Side-chain changes in a minibinder against a BadM/Rrf2 family regulator

The site on this BadM/Rrf2 family transcriptional regulator from Actinomycetes posed a mixed chemical problem. Aromatic rings and a proline offered nonpolar surface, but they lay among charged side chains, hydroxyls and backbone groups that are costly to bury without a partner. A 91-residue minibinder had to accommodate both. All structures were computer models, and every effect on binding was predicted from them rather than measured.

Target sequence: MHITARTDYALRAVLALAAADPATVTASALAAGEGMPLSFLKTILGELRGADLIVTQRGPERGYRLTRPATDISVGEVIRTVDGSLTDIRGEPAANASYEGTATHLRQVWMAADTAVQNIVDQVTLADVVTGNLPPHVRDLTG

Starting binder sequence: LEEVKREVKELFNTGEYDLYLLVKNKDGKLFQKQKYDDIDFFLHEFDEFAKVFVEAAGMPPKIEIKPVSDDTLAFILTFPKESIIILLKEK

Structure prediction before any mutation:
Amino acid sequence: MHITARTDYALRAVLALAAADPATVTASALAAGEGMPLSFLKTILGELRGADLIVTQRGPERGYRLTRPATDISVGEVIRTVDGSLTDIRGEPAANASYEGTATHLRQVWMAADTAVQNIVDQVTLADVVTGNLPPHVRDLTG
Amino acid sequence: LEEVKREVKELFNTGEYDLYLLVKNKDGKLFQKQKYDDIDFFLHEFDEFAKVFVEAAGMPPKIEIKPVSDDTLAFILTFPKESIIILLKEK
């Protein structure tokens, strides 16, 4: 399982926006506060804006904020927006894996693992992460 | 950039090196430091950073290949505001 730099930075950016809401945060402030390269962050912000997860404001309150409350945006939604899947098999989604012979059923094993990951990240909101009030099943797994 | 990727892939595939990616700003602040065990994942991450920095700079990086210790070879890509450093450290 690989978490790309793009996914990691995207999550950190939207979490910072969630924590600042209703105040906006500039790209420069996000990059400085989260320790990420500004040019790379700007590409991520463009992608998040294109997916309607964040909006820009102009004028004296210039910056970014979330389009929806942090309680309405899941970690999984952010991941899918910027990267698609955490459980790629040799660069392919688990559903696309192909096996023959004694290995013929491994695709279902990988698909089940992908589903388990998605069930976790889809049930955790940005608000849950910011507040530390994680769902019980997440807390039970880390226990 | 393609030549760097080819050489890094060749060295990694010998099985004799640990592979690291570092991304720093001009002042030396570290944005990224990660060890990679999967060459294809490394190449994807390297391409993501390199493409963004080339586009932002409007020019290719300066590329330098040098030993940085007795057991470590570095590929250093220097952009106006950032650098990408690939380390191949003997196992």

At the start, the binder's second helix supplied most of the interface. Its Phe41 lay against target His2 and Thr4, Phe49 against Ala5, Tyr9 and Phe40, Val52 against Ser39, Phe40 and Thr43, and Phe53 against Pro37. On the same helix, Glu45 hydrogen-bonded to the target's Ala5 backbone and Glu48 paired with target Arg6. From the binder's strands, Phe31 covered the target's Gly35–Met36–Pro37 loop and Glu82 hydrogen-bonded to target Ser39. Each variant was compared with the parent sequence, the best design up to that point.

Variant 1. When Phe31Leu/Phe49Trp was introduced, the prediction was much looser binding. Binder Phe31 had covered the target loop and made a backbone hydrogen bond to target Tyr9, while Phe49 had nestled among target Ala5, Tyr9 and Phe40. The variant had no dependable bound model, so its new contacts could not be read. The larger indole may have fitted poorly at 49, but neither change was isolated. The parent was kept.

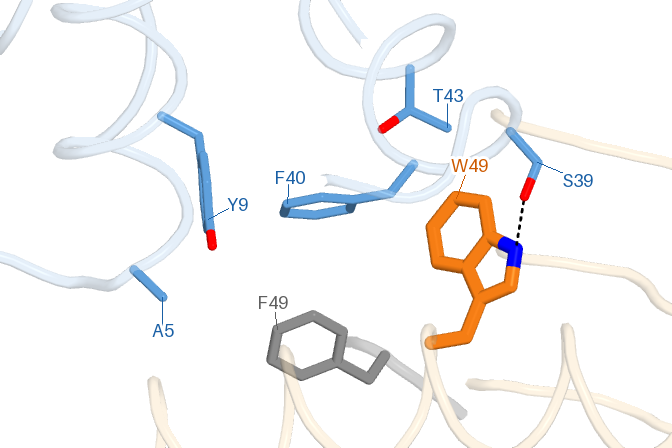
Phe49Trp beside target Ala5, Tyr9 and Phe40, with the old side chain gray, the new one orange and target residues blue. Each close-up shows one of several predicted models, with close polar atoms joined by dashes; some don't hold up in repeat predictions, and the text doesn't count them.

Variant 2. Carrying Gln32Arg/Ala56Ser, the binder was predicted to bind better than the parent sequence. On its second strand, Gln32 had only grazed target Ala5 and Tyr9, whereas Arg32 packed against Ala5 and formed a salt bridge with target Asp8. Binder residue 56 merely brushed target Ser39 as either alanine or serine, and Glu48 lost its packing on target Phe40. The new charge pair was the likeliest source of the gain, although it was not tested alone. Both changes were carried forward.

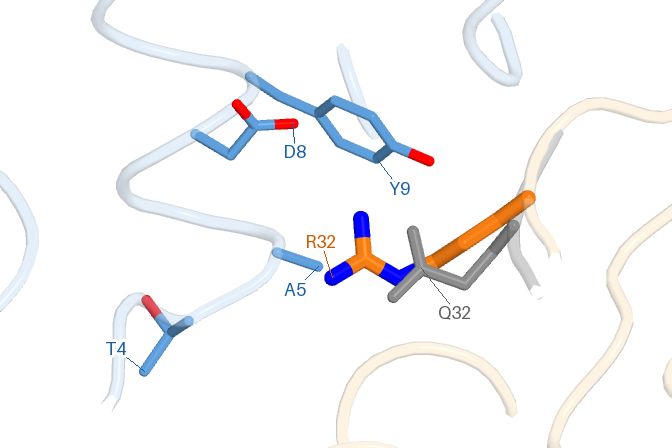
Gln32Arg with target Thr4, Ala5, Asp8 and Tyr9.

Variant 3. The Phe41His/Glu48Asp/Val54Glu variant's predicted grip was far looser than before. The changes put a smaller, polar ring where binder Phe41 had met target His2 and Thr4, shortened the acid paired with target Arg6, and added charge at 54, which had no regular target contact. No reliable complex emerged to separate these effects, and the parent stayed.

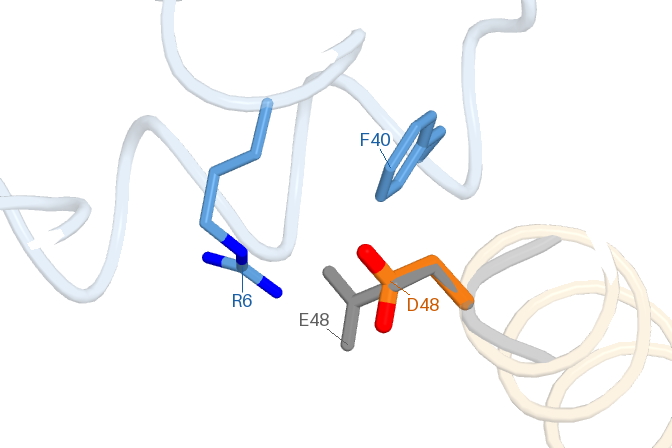
Glu48Asp, overlaid on the parent's pose, with target Arg6 and Phe40.

Variant 4. Phe41Met/Glu48Ser/Phe53Tyr was a probable impairment, and a large one. On the binder's second helix, methionine replaced the flat ring at 41, serine removed the charge facing target Arg6, and tyrosine added a hydroxyl to the ring on target Pro37. Any of these could have contributed, since the variant could not be placed with confidence. None was retained.

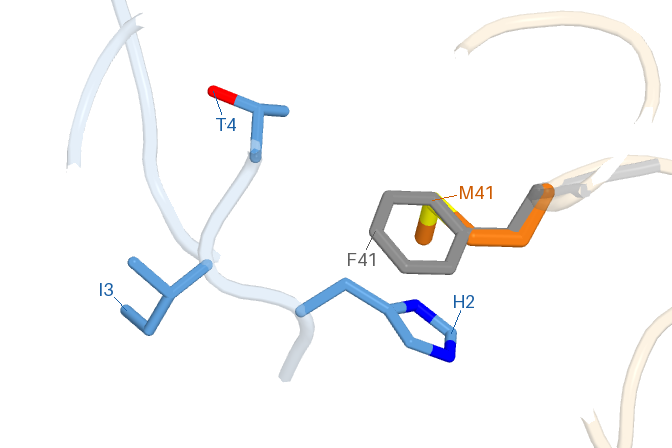
Phe41Met, overlaid on the parent's pose, with target His2, Ile3 and Thr4.

Variant 5. With Phe31Leu/Phe79Tyr introduced, the models pointed to much looser binding. Binder Phe31 had rested on target Gly35, Met36 and Pro37, while Phe79, in a binder loop, had made no consistent contact. The variant's position on the target was uncertain, leaving open whether the smaller side chain at 31 or an indirect effect of the hydroxyl at 79 mattered. The parent was unchanged.

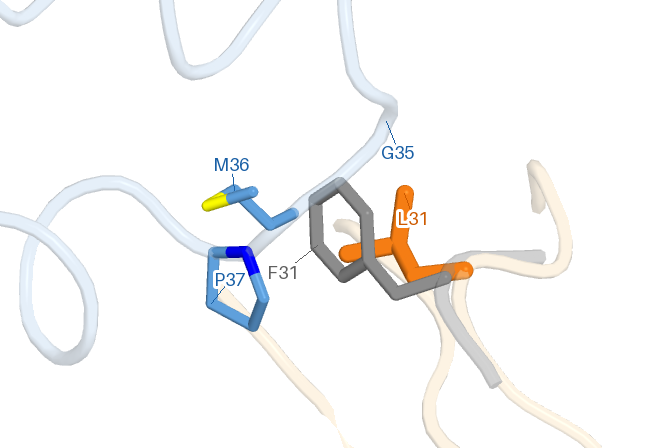
Phe31Leu, overlaid on the parent's pose, with target Gly35, Met36 and Pro37.

Variant 6. Carrying Phe41Trp/Phe49Met/Phe53Trp, the binder was expected to bind far worse than the parent sequence. The rings facing target His2 and Pro37 grew, and the one between target Tyr9 and Phe40 became a flexible chain. No trustworthy pose resulted. All the replacements were hydrophobic, which suggested that shape mattered along this helix as well as nonpolar character. The variant was dropped.

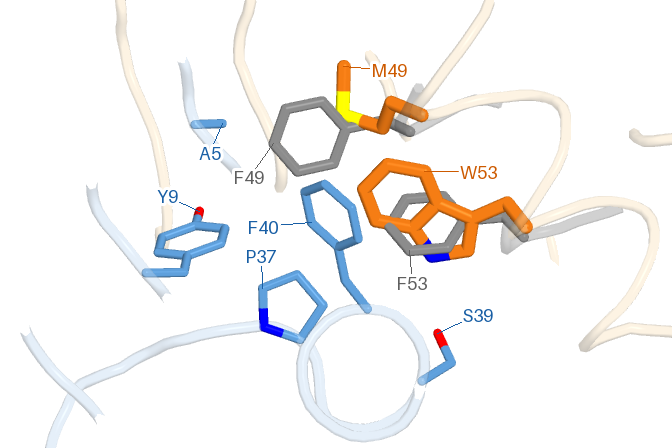
Phe49Met and Phe53Trp, overlaid on the parent's pose, with target Ala5, Tyr9, Pro37 and Phe40.

Variant 7. The computed grip of Phe31His/His44Tyr/Glu45Lys was much looser than before. Histidine made the binder's cover over the target loop more polar, and tyrosine enlarged a residue that had only skimmed target Thr4. Lysine replaced the carboxylate that had bonded to the target's Ala5 backbone, and it could not accept such a hydrogen bond. That loss was a plausible cause, but no reliable model was available to check it. The parent stood.

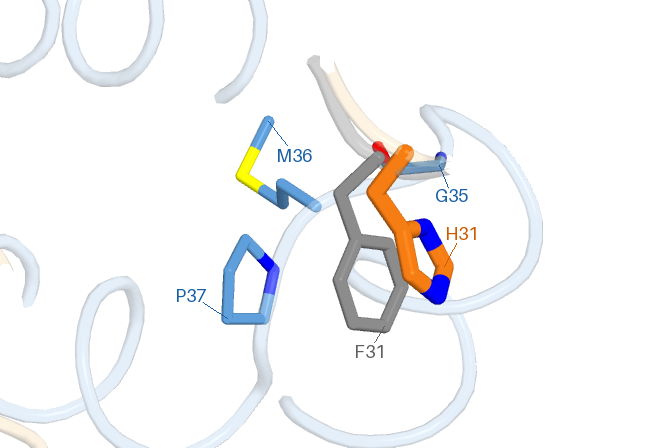
Phe31His, overlaid on the parent's pose, with target Gly35, Met36 and Pro37.

Variant 8. Thr14Ser/Phe31Leu/Lys81Glu was a probable improvement. Binder Leu31 kept the packing on target Gly35 and Pro37 but gave up Met36. Positions 14 and 81, in the binder's first helix and a loop, had no lasting target contact before or after, and binder Arg32 came close to the like-charged target Arg12. These contacts did not explain the gain. They did show that leucine could serve at 31, so its companion changes probably mattered in variants 1 and 5. All three changes were carried forward.

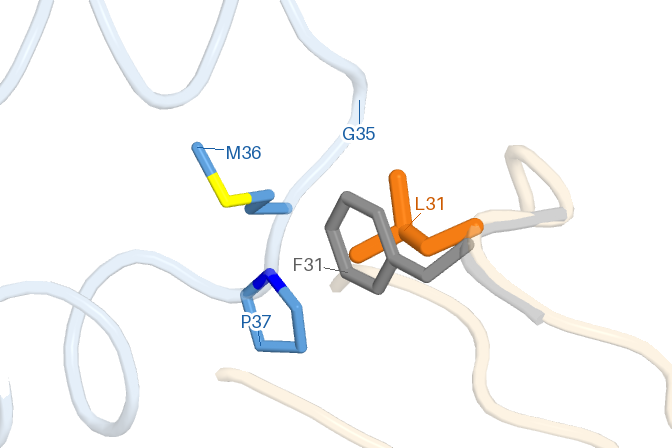
Phe31Leu with target Gly35, Met36 and Pro37.

Variant 9. Introducing Asp38Asn/Glu45Lys/Phe49Asn gave far looser predicted binding. Asp38, in a binder loop, had hydrogen-bonded to target His2 and was now neutral. The charge at 45 was again reversed, and a small amide replaced the ring against target Ala5, Tyr9 and Phe40, probably leaving that surface poorly covered. With no credible bound arrangement, the effects could not be separated. The parent was kept.

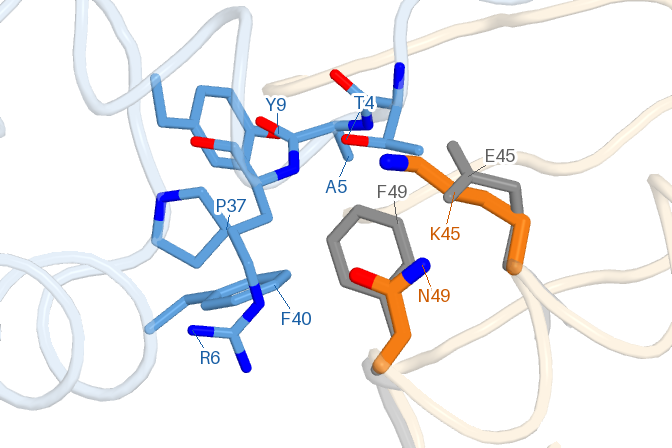
Phe49Asn and Glu45Lys, overlaid on the parent's pose, with target Thr4, Ala5, Tyr9 and Phe40.

Variant 10. Carrying Ser56Glu/Glu82Asp, the binder was predicted to bind worse than the parent sequence. It adopted a different pose. Where Ser56 had brushed target Ser39, Glu56 packed against target Ala27, Lys42 and Tyr64, hydrogen-bonded to Tyr64 and formed a salt bridge with Arg62. Binder Asp82 kept the hydrogen bond to Ser39 and paired with Lys42. These attractive contacts came with a repositioned binder and apparently did not make up for the move. Neither change was kept.

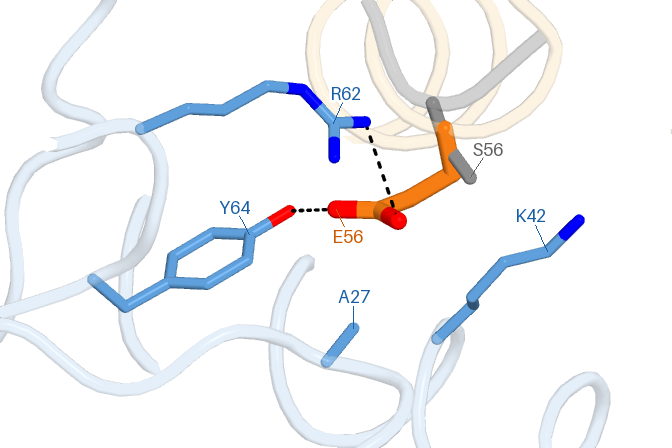
Ser56Glu, with the parent overlaid on the new pose, beside target Ala27, Lys42, Arg62 and Tyr64.

Variant 11. The Arg32Met/Asp38His/Glu82Asp variant's modelled grip was far looser than before. Binder Met32 only grazed target Tyr9, losing the Ala5 packing and Asp8 salt bridge. His38 no longer held target His2, the shorter Asp82 lost the hydrogen bond to target Ser39, and binder Phe41 slipped off target Thr4. Relief of the like-charge approach to target Arg12 evidently did not offset these losses. The parent stayed.

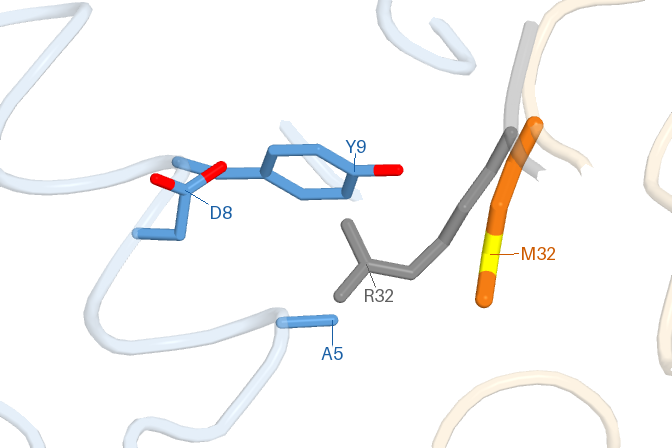
Arg32Met with target Ala5, Asp8 and Tyr9.

Variant 12. Leu31Trp/Phe41Trp was a probable impairment of large size. Bulky indoles replaced the binder side chains on target Gly35 and Pro37 and on target His2 and Thr4. Crowding was a reasonable guess, but the modelled placement was too uncertain to show it. The variant was set aside.

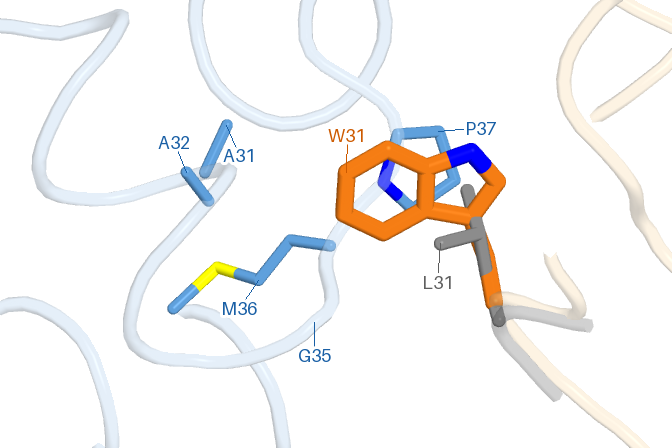
Leu31Trp with target Ala31, Ala32, Gly35, Met36 and Pro37.

Variant 13. When Glu45Asp/Phe53Leu was introduced, much looser binding was predicted. Both changes were conservative, yet no dependable pose was found. The shorter acid may have fallen short of the target's Ala5 backbone, or leucine may have matched target Pro37 less well than a flat aromatic face. Neither was carried forward.

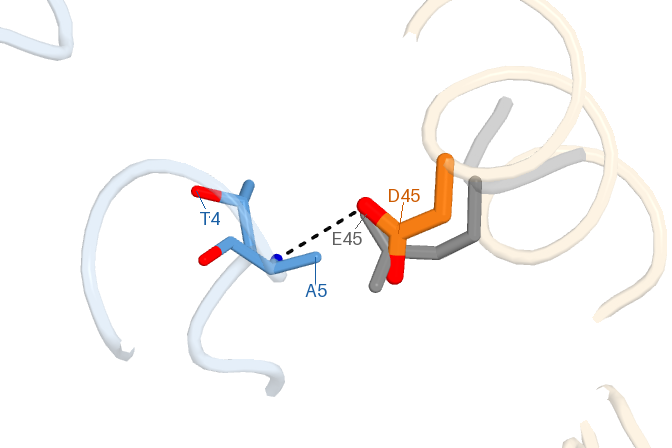
Glu45Asp with target Thr4 and Ala5.

Variant 14. Carrying Asp38Asn/Glu48Asp, the binder was expected to bind better than the parent sequence. Binder Asp48 preserved the salt bridge with target Arg6 and regained packing on target Phe40. Asn38 gave up the hydrogen bond to target His2 and only skimmed it. Elsewhere, binder Val23 gained packing on target Pro37, and Val52 on target Thr43, suggesting a snugger fit. Both changes had appeared in poor variants, 3 and 9, where their companions now looked the likelier causes. Both were carried forward.

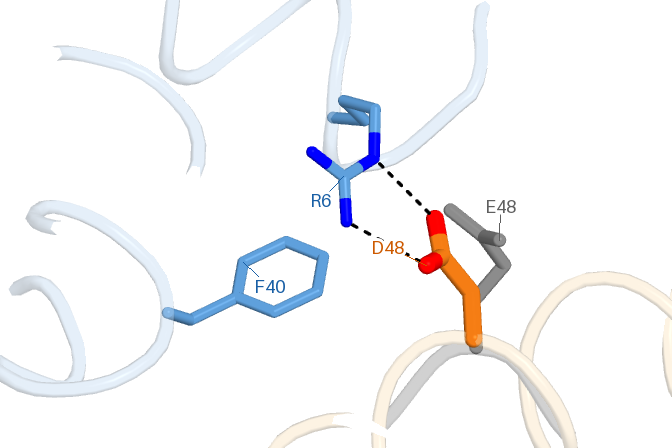
Glu48Asp with target Arg6 and Phe40.

Variant 15. The predicted grip of Arg32Phe/Phe41His was much looser than before. Binder Phe32 still packed on target Ala5 but could not pair with Asp8. His41 kept target His2, lost Thr4 and hydrogen-bonded to target Asp88. Binder Leu31 gained a backbone hydrogen bond to target Tyr9, while Val23 left Pro37. As in variant 11, loss of the Asp8 salt bridge and the Thr4 packing accompanied a steep decline, so either or both may have been responsible. The parent stood.

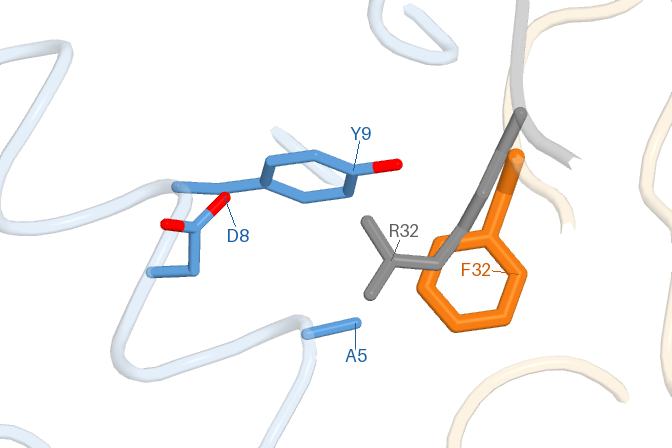
Arg32Phe with target Ala5, Asp8 and Tyr9.

Variant 16. Phe41Pro/Asp48Arg/Phe49Leu was a probable severe impairment. Proline risked distorting the binder's second helix, arginine put a positive charge opposite target Arg6, and leucine removed the ring beside target Tyr9 and Phe40. No reliable complex was obtained to distinguish these liabilities, and the changes were discarded.

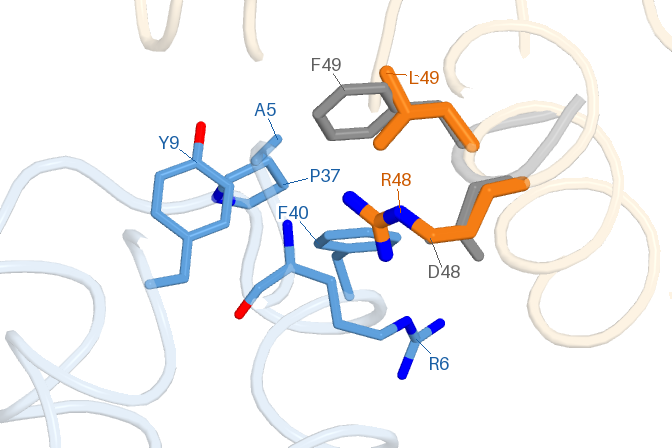
Phe49Leu and Asp48Arg, overlaid on the parent's pose, with target Ala5, Arg6, Tyr9 and Phe40.

Variant 17. With Val23Tyr/Asp48Phe introduced, the prediction was far looser binding. Tyrosine enlarged the binder's first-strand contact with target Pro37, and phenylalanine removed the acid paired with target Arg6. Crowding or an unpartnered charge could have been the cause, though the pose was too uncertain to tell. The parent was kept.

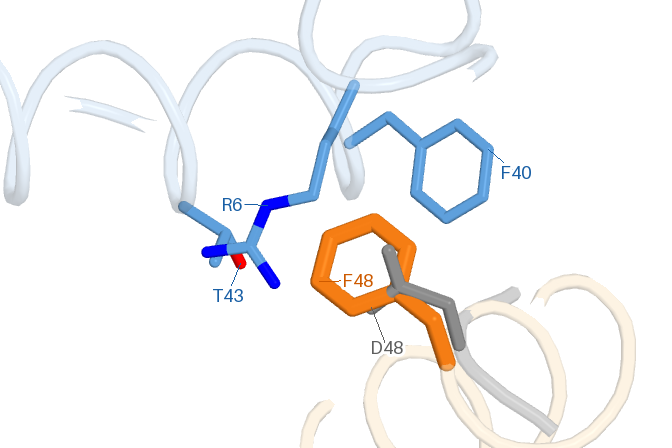
Asp48Phe with target Arg6, Phe40 and Thr43.

The best design overall was variant 14, which differed from the start by Thr14Ser/Phe31Leu/Gln32Arg/Asp38Asn/Glu48Asp/Ala56Ser/Lys81Glu. It was predicted to bind far better than the starting binder, and its interface was modelled with confidence.

Final binder sequence: LEEVKREVKELFNSGEYDLYLLVKNKDGKLLRKQKYDNIDFFLHEFDDFAKVFVESAGMPPKIEIKPVSDDTLAFILTFPEESIIILLKEK

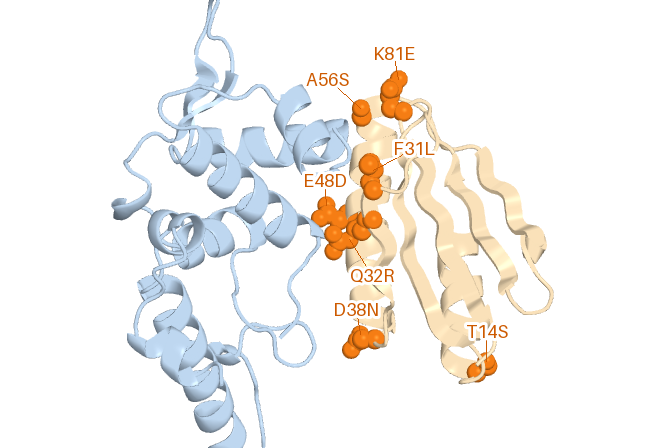
The whole final complex, with the target pale blue, the binder pale orange and side chains that differ from the start as orange spheres.

For this target, the predictions favored a nonpolar center built on the binder's second helix: Phe41 on target His2 and Thr4, Phe49 on Ala5, Tyr9 and Phe40, Val52 on Phe40 and Thr43, and Phe53 on Pro37. Binder Val23 and Leu31 completed the cover of the Pro37 loop with moderately sized hydrophobic side chains. Around this center, they favored binder Arg32 for target Asp8, an acid at 48 for target Arg6 (aspartate in the best design), Glu45 for the Ala5 backbone and Glu82 for Ser39.

The predictions disfavored every variant that replaced Phe41, Phe49, Phe53 or Glu45, removed the charge from Arg32 or the acid from 48, shortened Glu82, or put larger rings at 23 or 31. New salt bridges that came with a shifted pose were not favored either. Because changes always came in groups, these preferences were inferences from the overall pattern, and no single position was tested alone.